The target is the probable endolytic peptidoglycan transglycosylase RlpA, from bacteria.

Target sequence: MIRLLLLPLLLSAPVVAESRLLRVVDGAASWYGPGFYGRRTASGETLRQGTMTAAHRTLPFGTRVRVTNLTNGKTVVVRINDRGPHRQHRVIDLAQGAATELKMISDGEVPVRLEVLP

Starting nanobody, numbered sequentially along the chain: EVQLLESGGGEVQPGGSLRLSCAASGFTISSANMHWYRQAPGKQREWVSTIYKGGSTYYASSVKGRFTISRDNAKNTLYLQMSSLRAEDTAVYYCAKDKTDWGSGGDALYWGQGTLVTVKP

Here is the predicted structure of the unmutated complex.
């Protein structure tokens, strides 16, 4: 009995043919981290330096969001694991790792575009 | 000590114009993100406009095309030029500055005392 060992090609082509309405939101982003490391986020995860996560008021935890810093065109993908911001025109607060990638640490707040990913 | 002193409010007819000023002291205005907010009677305070350190400007949809935020760095002063004013623009207008302690658990603002704008019927 000869078994042919076929390794399945682990190639999942992105399902970009499925038509979905992506939510795009413009607003302000800020960042947080120092003073919060070691605490649990609203999802129950421990906040650690360098994570690519963010706080959003309403998006389900685990949602992936592409964030573009509109002052410099830099982009990062974050995972929602926390709640906030609670005031003003801010639409997202980024963990420090994501804010570092966006070159926004010294700016504090920047205008952003959010693209909710499937 | 950060201080923000608004002026230029008053009564105006619909379709009219006003320029609000916010004299800043205790910091260099061009080194900060600066905002205008407003609060109408019985309403929550709402964001109107922002000018970022780098000079880019953003506006709430309700005022876009009618209001212009600007600053004069030599006078250390923030402005809001308001035109085509409507009754719904009646509010106390506040100047605000971002705090510099980013990441330490604060997204707090320094606030001015406000200046009243009344758009007459």
């Amino acid at each position: 009995m000869i078994r042919l060992l076929l390794l399945p090609l682990l190639l999942s082509a992105p399902v970009v043919a499925e038509s979905r309405l992506l939510r795009v939101v413009d607003g302000a982003a800020s960042w947080y981290g120092p003073g919060f490391y070691g605490r649990r986020t609203a999802s129950g995860e421990t906040l650690r330096q360098g994570t690519m996560t963010a706080a959003h008021r309403t998006l389900p935890f685990g949602t992936r969001v592409r964030v573009t810093n509109l002052t410099n065109g830099k982009t990062v993908v974050v995972r929602i694991n926390d709640r906030g911001p609670h005031r003003q025109h801010r639409v997202i607060d980024l963990a420090q790792g994501a804010a570092t990638e966006l070159k926004m640490i010294s700016d504090g707040e920047v205008p952003v575009r959010l693209e909710v990913l499937p | 000590e950060v201080q923000l002193l608004e002026s230029g409010g008053g009564e105006v007819q619909p379709g009219g114009s006003l320029r609000l000023s916010c004299a800043a002291s205790g910091f260099t205005i061009s080194s900060a993100n600066m905002h205008w907010y407003r609060q109408a009677p019985g309403k929550q305070r709402e964001w109107v406009s922002t000018i970022y350190k780098g000079g880019s400007t953003y506006y709430a949809s309700s005022v876009k095309g009618r209001f212009t935020i600007s600053r004069d760095n030599a006078k250390n002063t923030l402005y809001l030029q308001m035109s085509s004013l409507r009754a719904e623009d009646t509010a106390v207008y506040y100047c605000a500055k971002d705090k510099t302690d980013w990441g330490s658990g604060g997204d707090a603002l320094y606030w001015g005392q406000g200046t009243l704008v009344t758009v007459k019927p």

Every structure and binding outcome here is a prediction from a modelled interface, not a measurement.

Is the target predicted to be bound less tightly after Tyr58→Ala + Trp102→Gly + Ser104→Thr? The binder's Tyr58, in CDR2, rests on target Pro111. In CDR3, Trp102 lies against target Trp31 and Gly108, while Ser104 grazes target Pro34 and Phe36.

No, more tightly, the model predicts, and this becomes the best design so far. The new residues make little contact, but binder Asp101 gains backbone hydrogen bonds to target Trp31 and Gly108. Removing the tryptophan may let the loop settle closer, though no substitution can be credited alone.

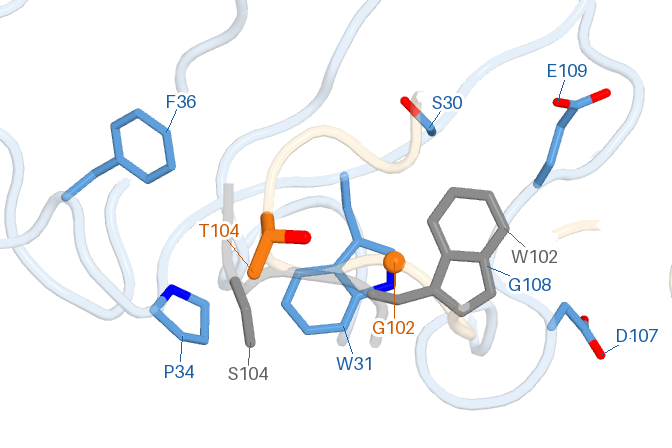
Trp102→Gly + Ser104→Thr near target Trp31, Phe36 and Gly108, with old side chains gray, new ones orange and target residues blue. Each close-up shows one of several predicted models, with close polar atoms joined by dashes; some don't hold up in repeat predictions, and the text doesn't count them.

Might the Tyr52→Leu + Asp98→Gln + Gly106→Tyr variant be expected to bind more poorly? In CDR2, Tyr52 hydrogen-bonds to target Glu109 and lies along Glu109, Val110 and Pro111. In CDR3, Asp98 forms a salt bridge with target Arg87, and the Gly106 backbone bonds to target Arg87 and Arg90.

Yes, poorer binding is expected. The binder shifts, placing Leu52 against target Thr71, Gln98 against target Glu109 and Tyr106 against target Phe36. These contacts apparently cannot replace the lost polar ones.

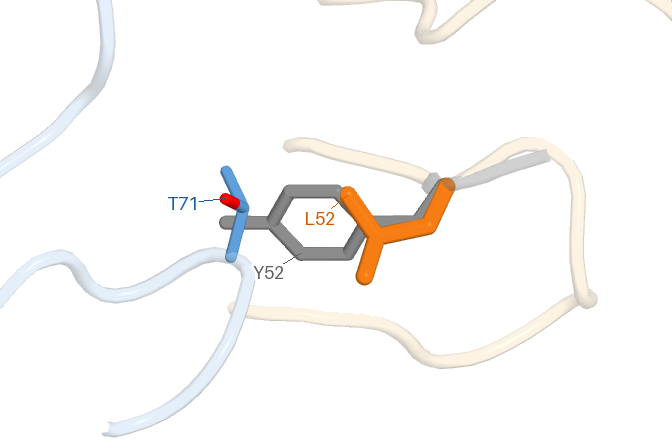
Tyr52→Leu beside target Thr71, with the old binder overlaid on the new pose.

Does predicted binding go up, go down or stay flat with Gly102→Asp + Gly103→Phe + Thr104→Ser? Binder Gly103 makes backbone-to-backbone hydrogen bonds with target Trp31 and Gly33, while its two neighbors only brush the surface.

Down. Phe103 leans on target Trp31 and Gly108, Ser104 meets target Phe36, and Asp102 finds no steady partner. Binder Asp101 loses its backbone bonds, suggesting that added bulk displaces the loop.

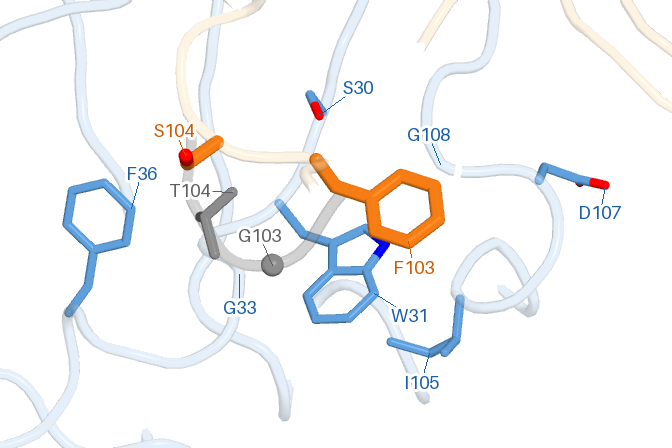
Gly103→Phe + Thr104→Ser near target Trp31, Phe36 and Gly108, with the old binder overlaid on the new pose.

How does Tyr52→Thr + Gly103→Phe + Gly105→Pro alter the interaction? Tyr52 holds target Glu109, Gly103 pairs with target Trp31 and Gly33, and the backbone of Gly105, also in CDR3, bonds to target Arg90.

The predicted interaction is greatly diminished. The model cannot place the binder reliably, so no contacts show which change matters most.

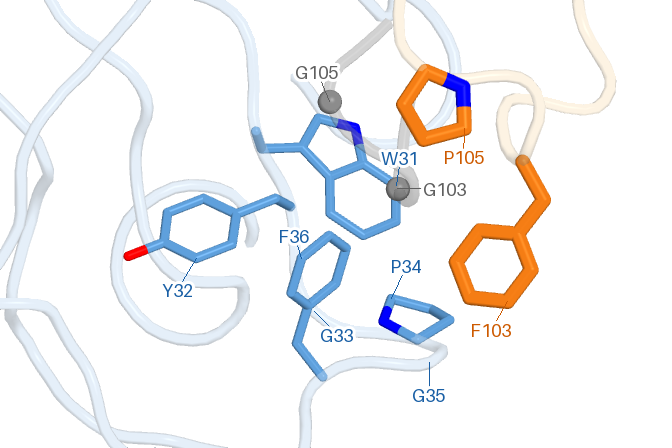
Gly103→Phe + Gly105→Pro overlaid on the earlier pose, near target Trp31, Gly33 and Phe36.

Is the target expected to be bound less tightly after Tyr52→Thr alone, which replaces the ring lying along target Glu109, Val110 and Pro111?

Yes, far less tightly by prediction, again with no dependable pose. Threonine keeps a hydroxyl but is probably too short to reproduce tyrosine's contacts in this arrangement.

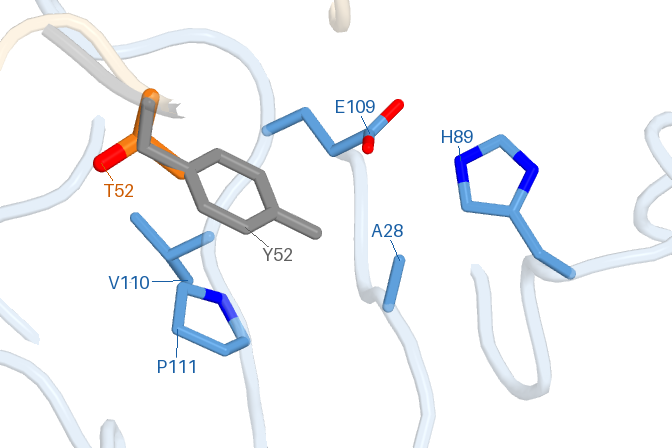
Tyr52→Thr overlaid on the earlier pose, near target Glu109, Val110 and Pro111.

Might Gly105→Gln + Gly106→Tyr + Asp107→Tyr be expected to weaken binding? This CDR3 stretch holds target Arg87 and Arg90 through backbone hydrogen bonds, and binder Asp107 adds a salt bridge to Arg90.

Yes, much poorer binding is expected, and no convincing complex emerges. Losing an acid and two flexible glycines plausibly spoils the fit around the arginines.

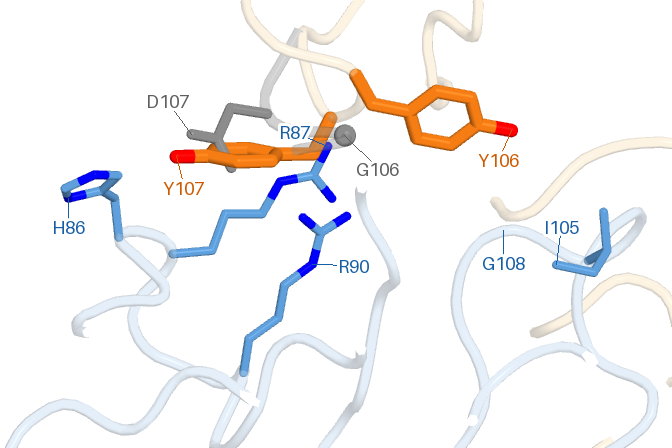
Gly106→Tyr + Asp107→Tyr overlaid on the earlier pose, near target His86, Arg87 and Arg90.

Up, down or flat: where does computed binding go with Tyr52→Asn, which puts a small amide in place of the ring bonded to target Glu109?

Sharply down, in the model. Asn52 bonds to the backbone of target Glu109, but the ring's packing is gone, and binder Asn33 and Lys53 lose their hydrogen bonds to the target backbone. The ring may help position these neighbors.

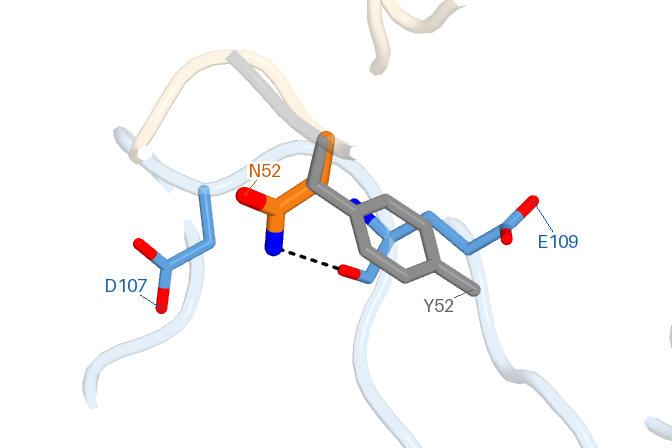
Tyr52→Asn near target Asp107 and Glu109, with the old binder overlaid on the new pose.

What does Gly103→Phe do to the interaction by itself? The glycine pairs with the backbone of target Trp31 and Gly33.

The computed interaction is diminished. Phe103 rests on target Trp31, but the backbone pairing disappears, as does the bond from binder Asp101 to that tryptophan. Having no side chain probably lets glycine approach closely enough to pair.

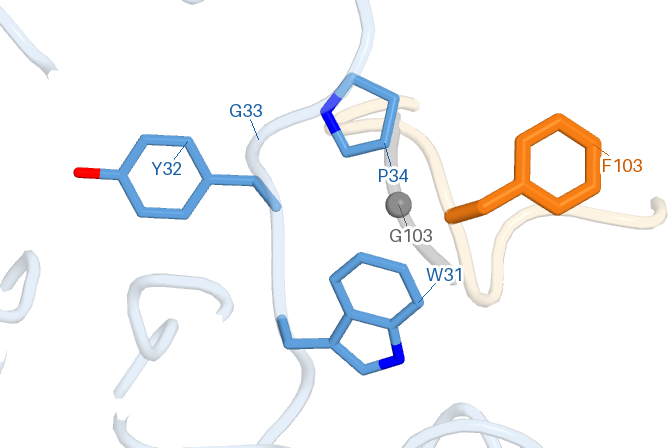
Gly103→Phe beside target Trp31, Tyr32, Gly33 and Pro34.

Is the target predicted to be held less tightly after Tyr52→Thr + Asp98→Ile + Gly105→Ile? The outgoing residues bond to target Glu109, Arg87 and Arg90, respectively.

No, about equally tightly by prediction, so the best design so far stays. In a shifted pose, Thr52 meets target Thr71, Ile98 meets target Gly108, and Ile105 nestles against target Tyr32 and Phe36. Since Tyr52→Thr alone is so costly, one or both isoleucines seem to compensate, perhaps through that aromatic patch.

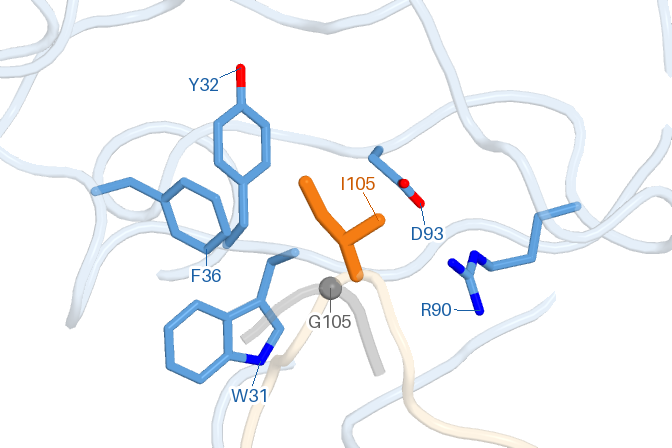
Gly105→Ile near target Tyr32, Phe36, Arg90 and Asp93.

Might the Ser56→Glu variant be expected to bind more poorly? This CDR2 serine only skims target Thr71 and Pro111.

Yes, poorer binding is expected. Glu56 rests against target Thr71, and the contacts do not explain the decline.

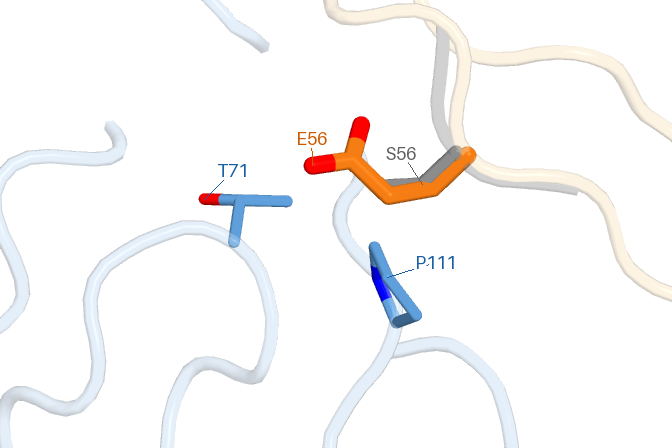
Ser56→Glu beside target Thr71 and Pro111.

Is predicted binding up, down or flat with Tyr52→Leu alone, which offers target Glu109, Val110 and Pro111 an aliphatic side chain instead of a ring?

Down, the model says. Leu52 still touches target Glu109 and Val110 but lacks the hydrogen bond and the Pro111 contact, and binder Asn33 loses its bonds to the target backbone. Hydrophobic bulk appears to do only part of tyrosine's job.

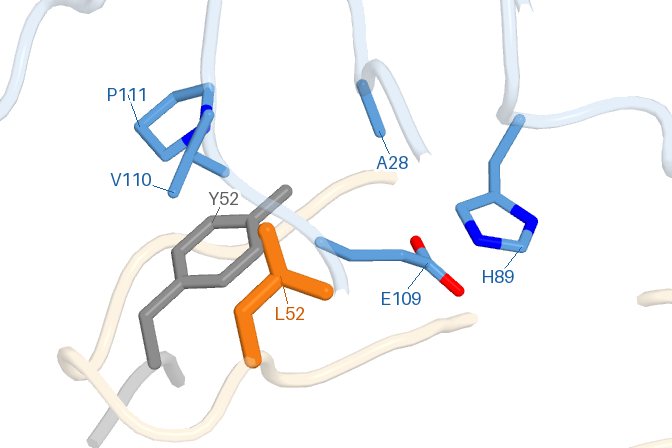
Tyr52→Leu near target Glu109, Val110 and Pro111.

How does Asn33→Asp alter the interaction? This CDR1 asparagine hydrogen-bonds to the backbone of target Asp107 and Glu109.

The predicted interaction is greatly diminished, with no trustworthy placement of the binder. Aspartate has nearly the same shape, so the likely trouble is chemical: it lacks the amide's hydrogen-bond donor and brings negative charge toward two acidic target residues.

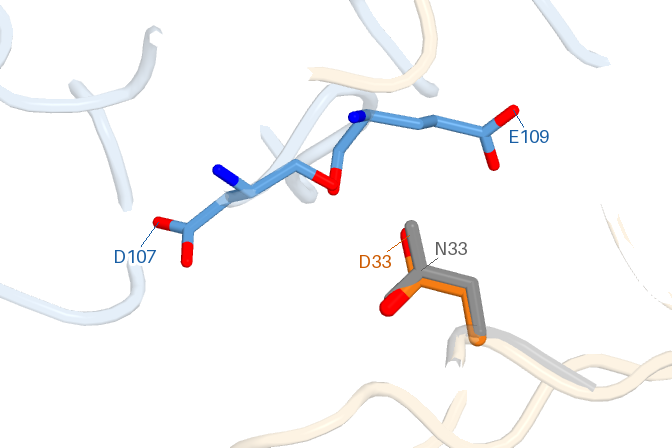
Asn33→Asp overlaid on the earlier pose, beside target Asp107 and Glu109.

Is the target predicted to be bound less tightly after Lys53→Pro + Gly103→Phe + Gly106→Gln? Lys53, in CDR2, bonds to the backbone of target Ser106 and touches target Asp107. Gly103 bonds to target Trp31 and Gly33, and Gly106 to target Arg87 and Arg90.

Yes, far less tightly in the prediction, which leaves the pose uncertain. Gly103→Phe is unfavorable alone, and one or both of the other substitutions probably add to the harm.

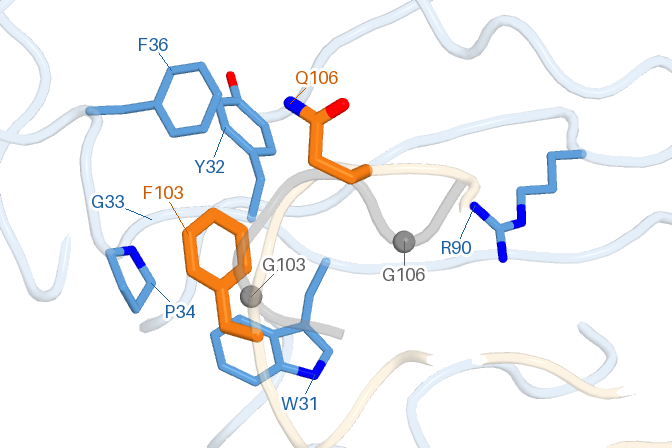
Gly103→Phe + Gly106→Gln overlaid on the earlier pose, near target Trp31, Gly33 and Arg90.

Might Tyr52→Phe + Gly105→Tyr + Leu109→Phe be expected to give poorer binding? Tyr52 bonds to target Glu109 and Gly105 to target Arg90, while Leu109 of CDR3 lies against target Arg87.

Yes, much poorer binding is expected. Phe52 keeps the ring contacts without the hydrogen bond, Tyr105 reaches target Tyr32, Phe36 and Asp93, and Phe109 stays on target Arg87. However, binder Asp98 loses its salt bridge and Gly103 its bond to target Gly33. The polar losses may outweigh the added packing, though the substitutions cannot be judged separately.

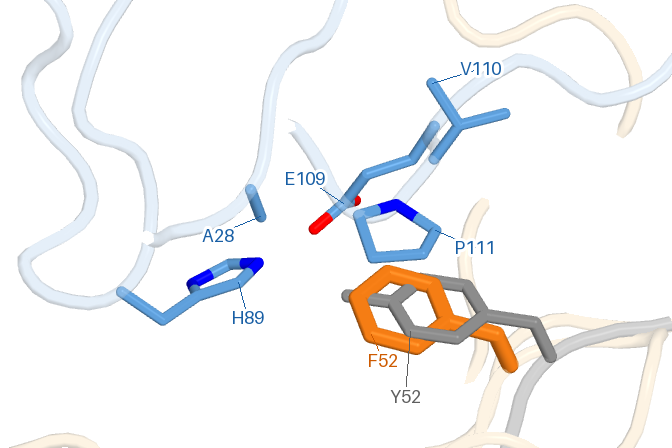
Tyr52→Phe near target Ala28, Glu109, Val110 and Pro111.

Up, down or flat: how does Gly105→Arg affect modelled binding? The glycine engages target Arg90 through its backbone.

Up, by prediction, and the substitution joins the best design so far. Arg105 lies against target Tyr32 and Phe36, forms salt bridges with target Asp82 and Asp93, and bonds to the backbone of target Arg83. Arginine seems to suit both features of this site, with a long stem for the aromatic rings and a positive tip for the acids.

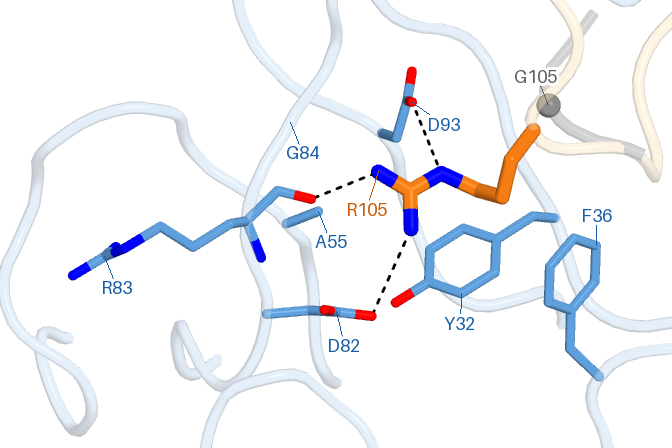
Gly105→Arg among target Tyr32, Phe36, Asp82, Arg83 and Asp93.

How does Gly102→Glu change the interaction? The glycine makes only glancing contact with target Ser30, Trp31 and Gly108.

The modelled interaction is diminished. Glu102 merely grazes target Trp31, whose backbone now pairs with binder Thr104 instead of Gly103. A side chain here may disturb the loop's shape while offering little in return.

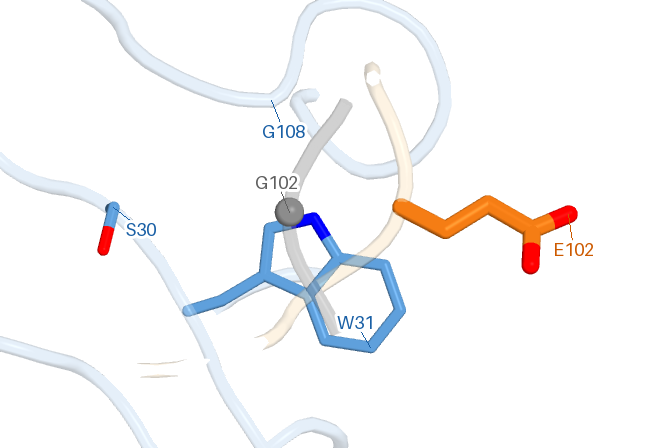
Gly102→Glu near target Ser30, Trp31 and Gly108.

Is the target expected to be bound less tightly after Asp98→Glu? The aspartate forms a salt bridge with target Arg87 and sits near the like charge of target Glu109.

No, tighter binding is predicted, and the substitution is kept. Glu98 bridges to both target Arg87 and Arg90, probably thanks to its extra methylene. It remains near target Glu109, and binder His35 loses a hydrogen bond to target Arg87, but the trade appears worthwhile.

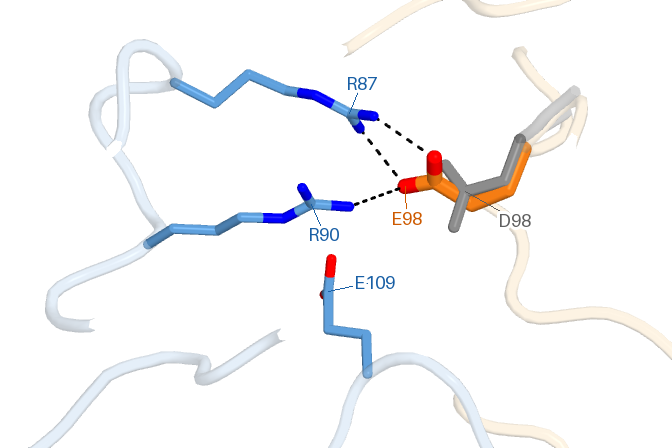
Asp98→Glu near target Arg87, Arg90 and Glu109.

The best design overall carries Tyr58→Ala + Asp98→Glu + Trp102→Gly + Ser104→Thr + Gly105→Arg. It is predicted to bind far better than the starting nanobody, with a confidently modelled interface.

Final sequence: EVQLLESGGGEVQPGGSLRLSCAASGFTISSANMHWYRQAPGKQREWVSTIYKGGSTAYASSVKGRFTISRDNAKNTLYLQMSSLRAEDTAVYYCAKEKTDGGTRGDALYWGQGTLVTVKP

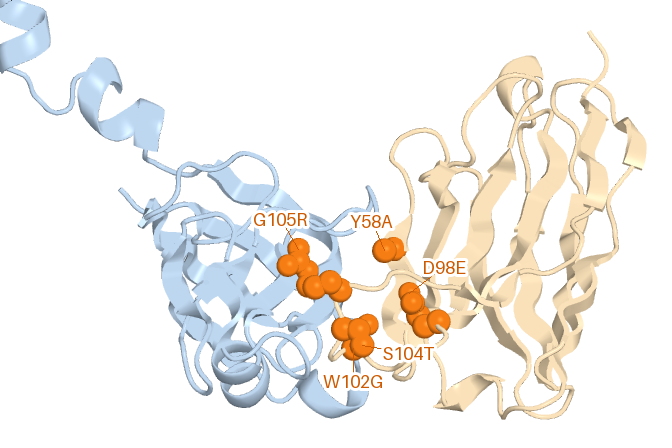
The final complex, with the target pale blue, the binder pale orange and side chains that differ from the start as orange spheres.

The predictions favor a binder that grips the target's Ser106–Pro111 stretch with a neutral amide at binder position 33, a tyrosine at 52 and a lysine at 53, while framework Trp47 rests on target His89. In CDR3, they favor glycines at 102 and 103, which seem to let the backbone pair with target Trp31. They also favor matched charges with enough reach: Arg105 for target Asp82 and Asp93 beside the aromatic patch, and Glu98 for target Arg87 and Arg90, with binder Asp107 and Leu109 also engaging Arg87.

They disfavor aspartate at binder position 33, glutamate at 56 or 102, phenylalanine at 103, and smaller replacements for Tyr52 unless other changes compensate. Larger residues at 106 also fare poorly, though they appear only in combinations. Across these models, extra packing seldom pays when it costs existing hydrogen bonds and salt bridges.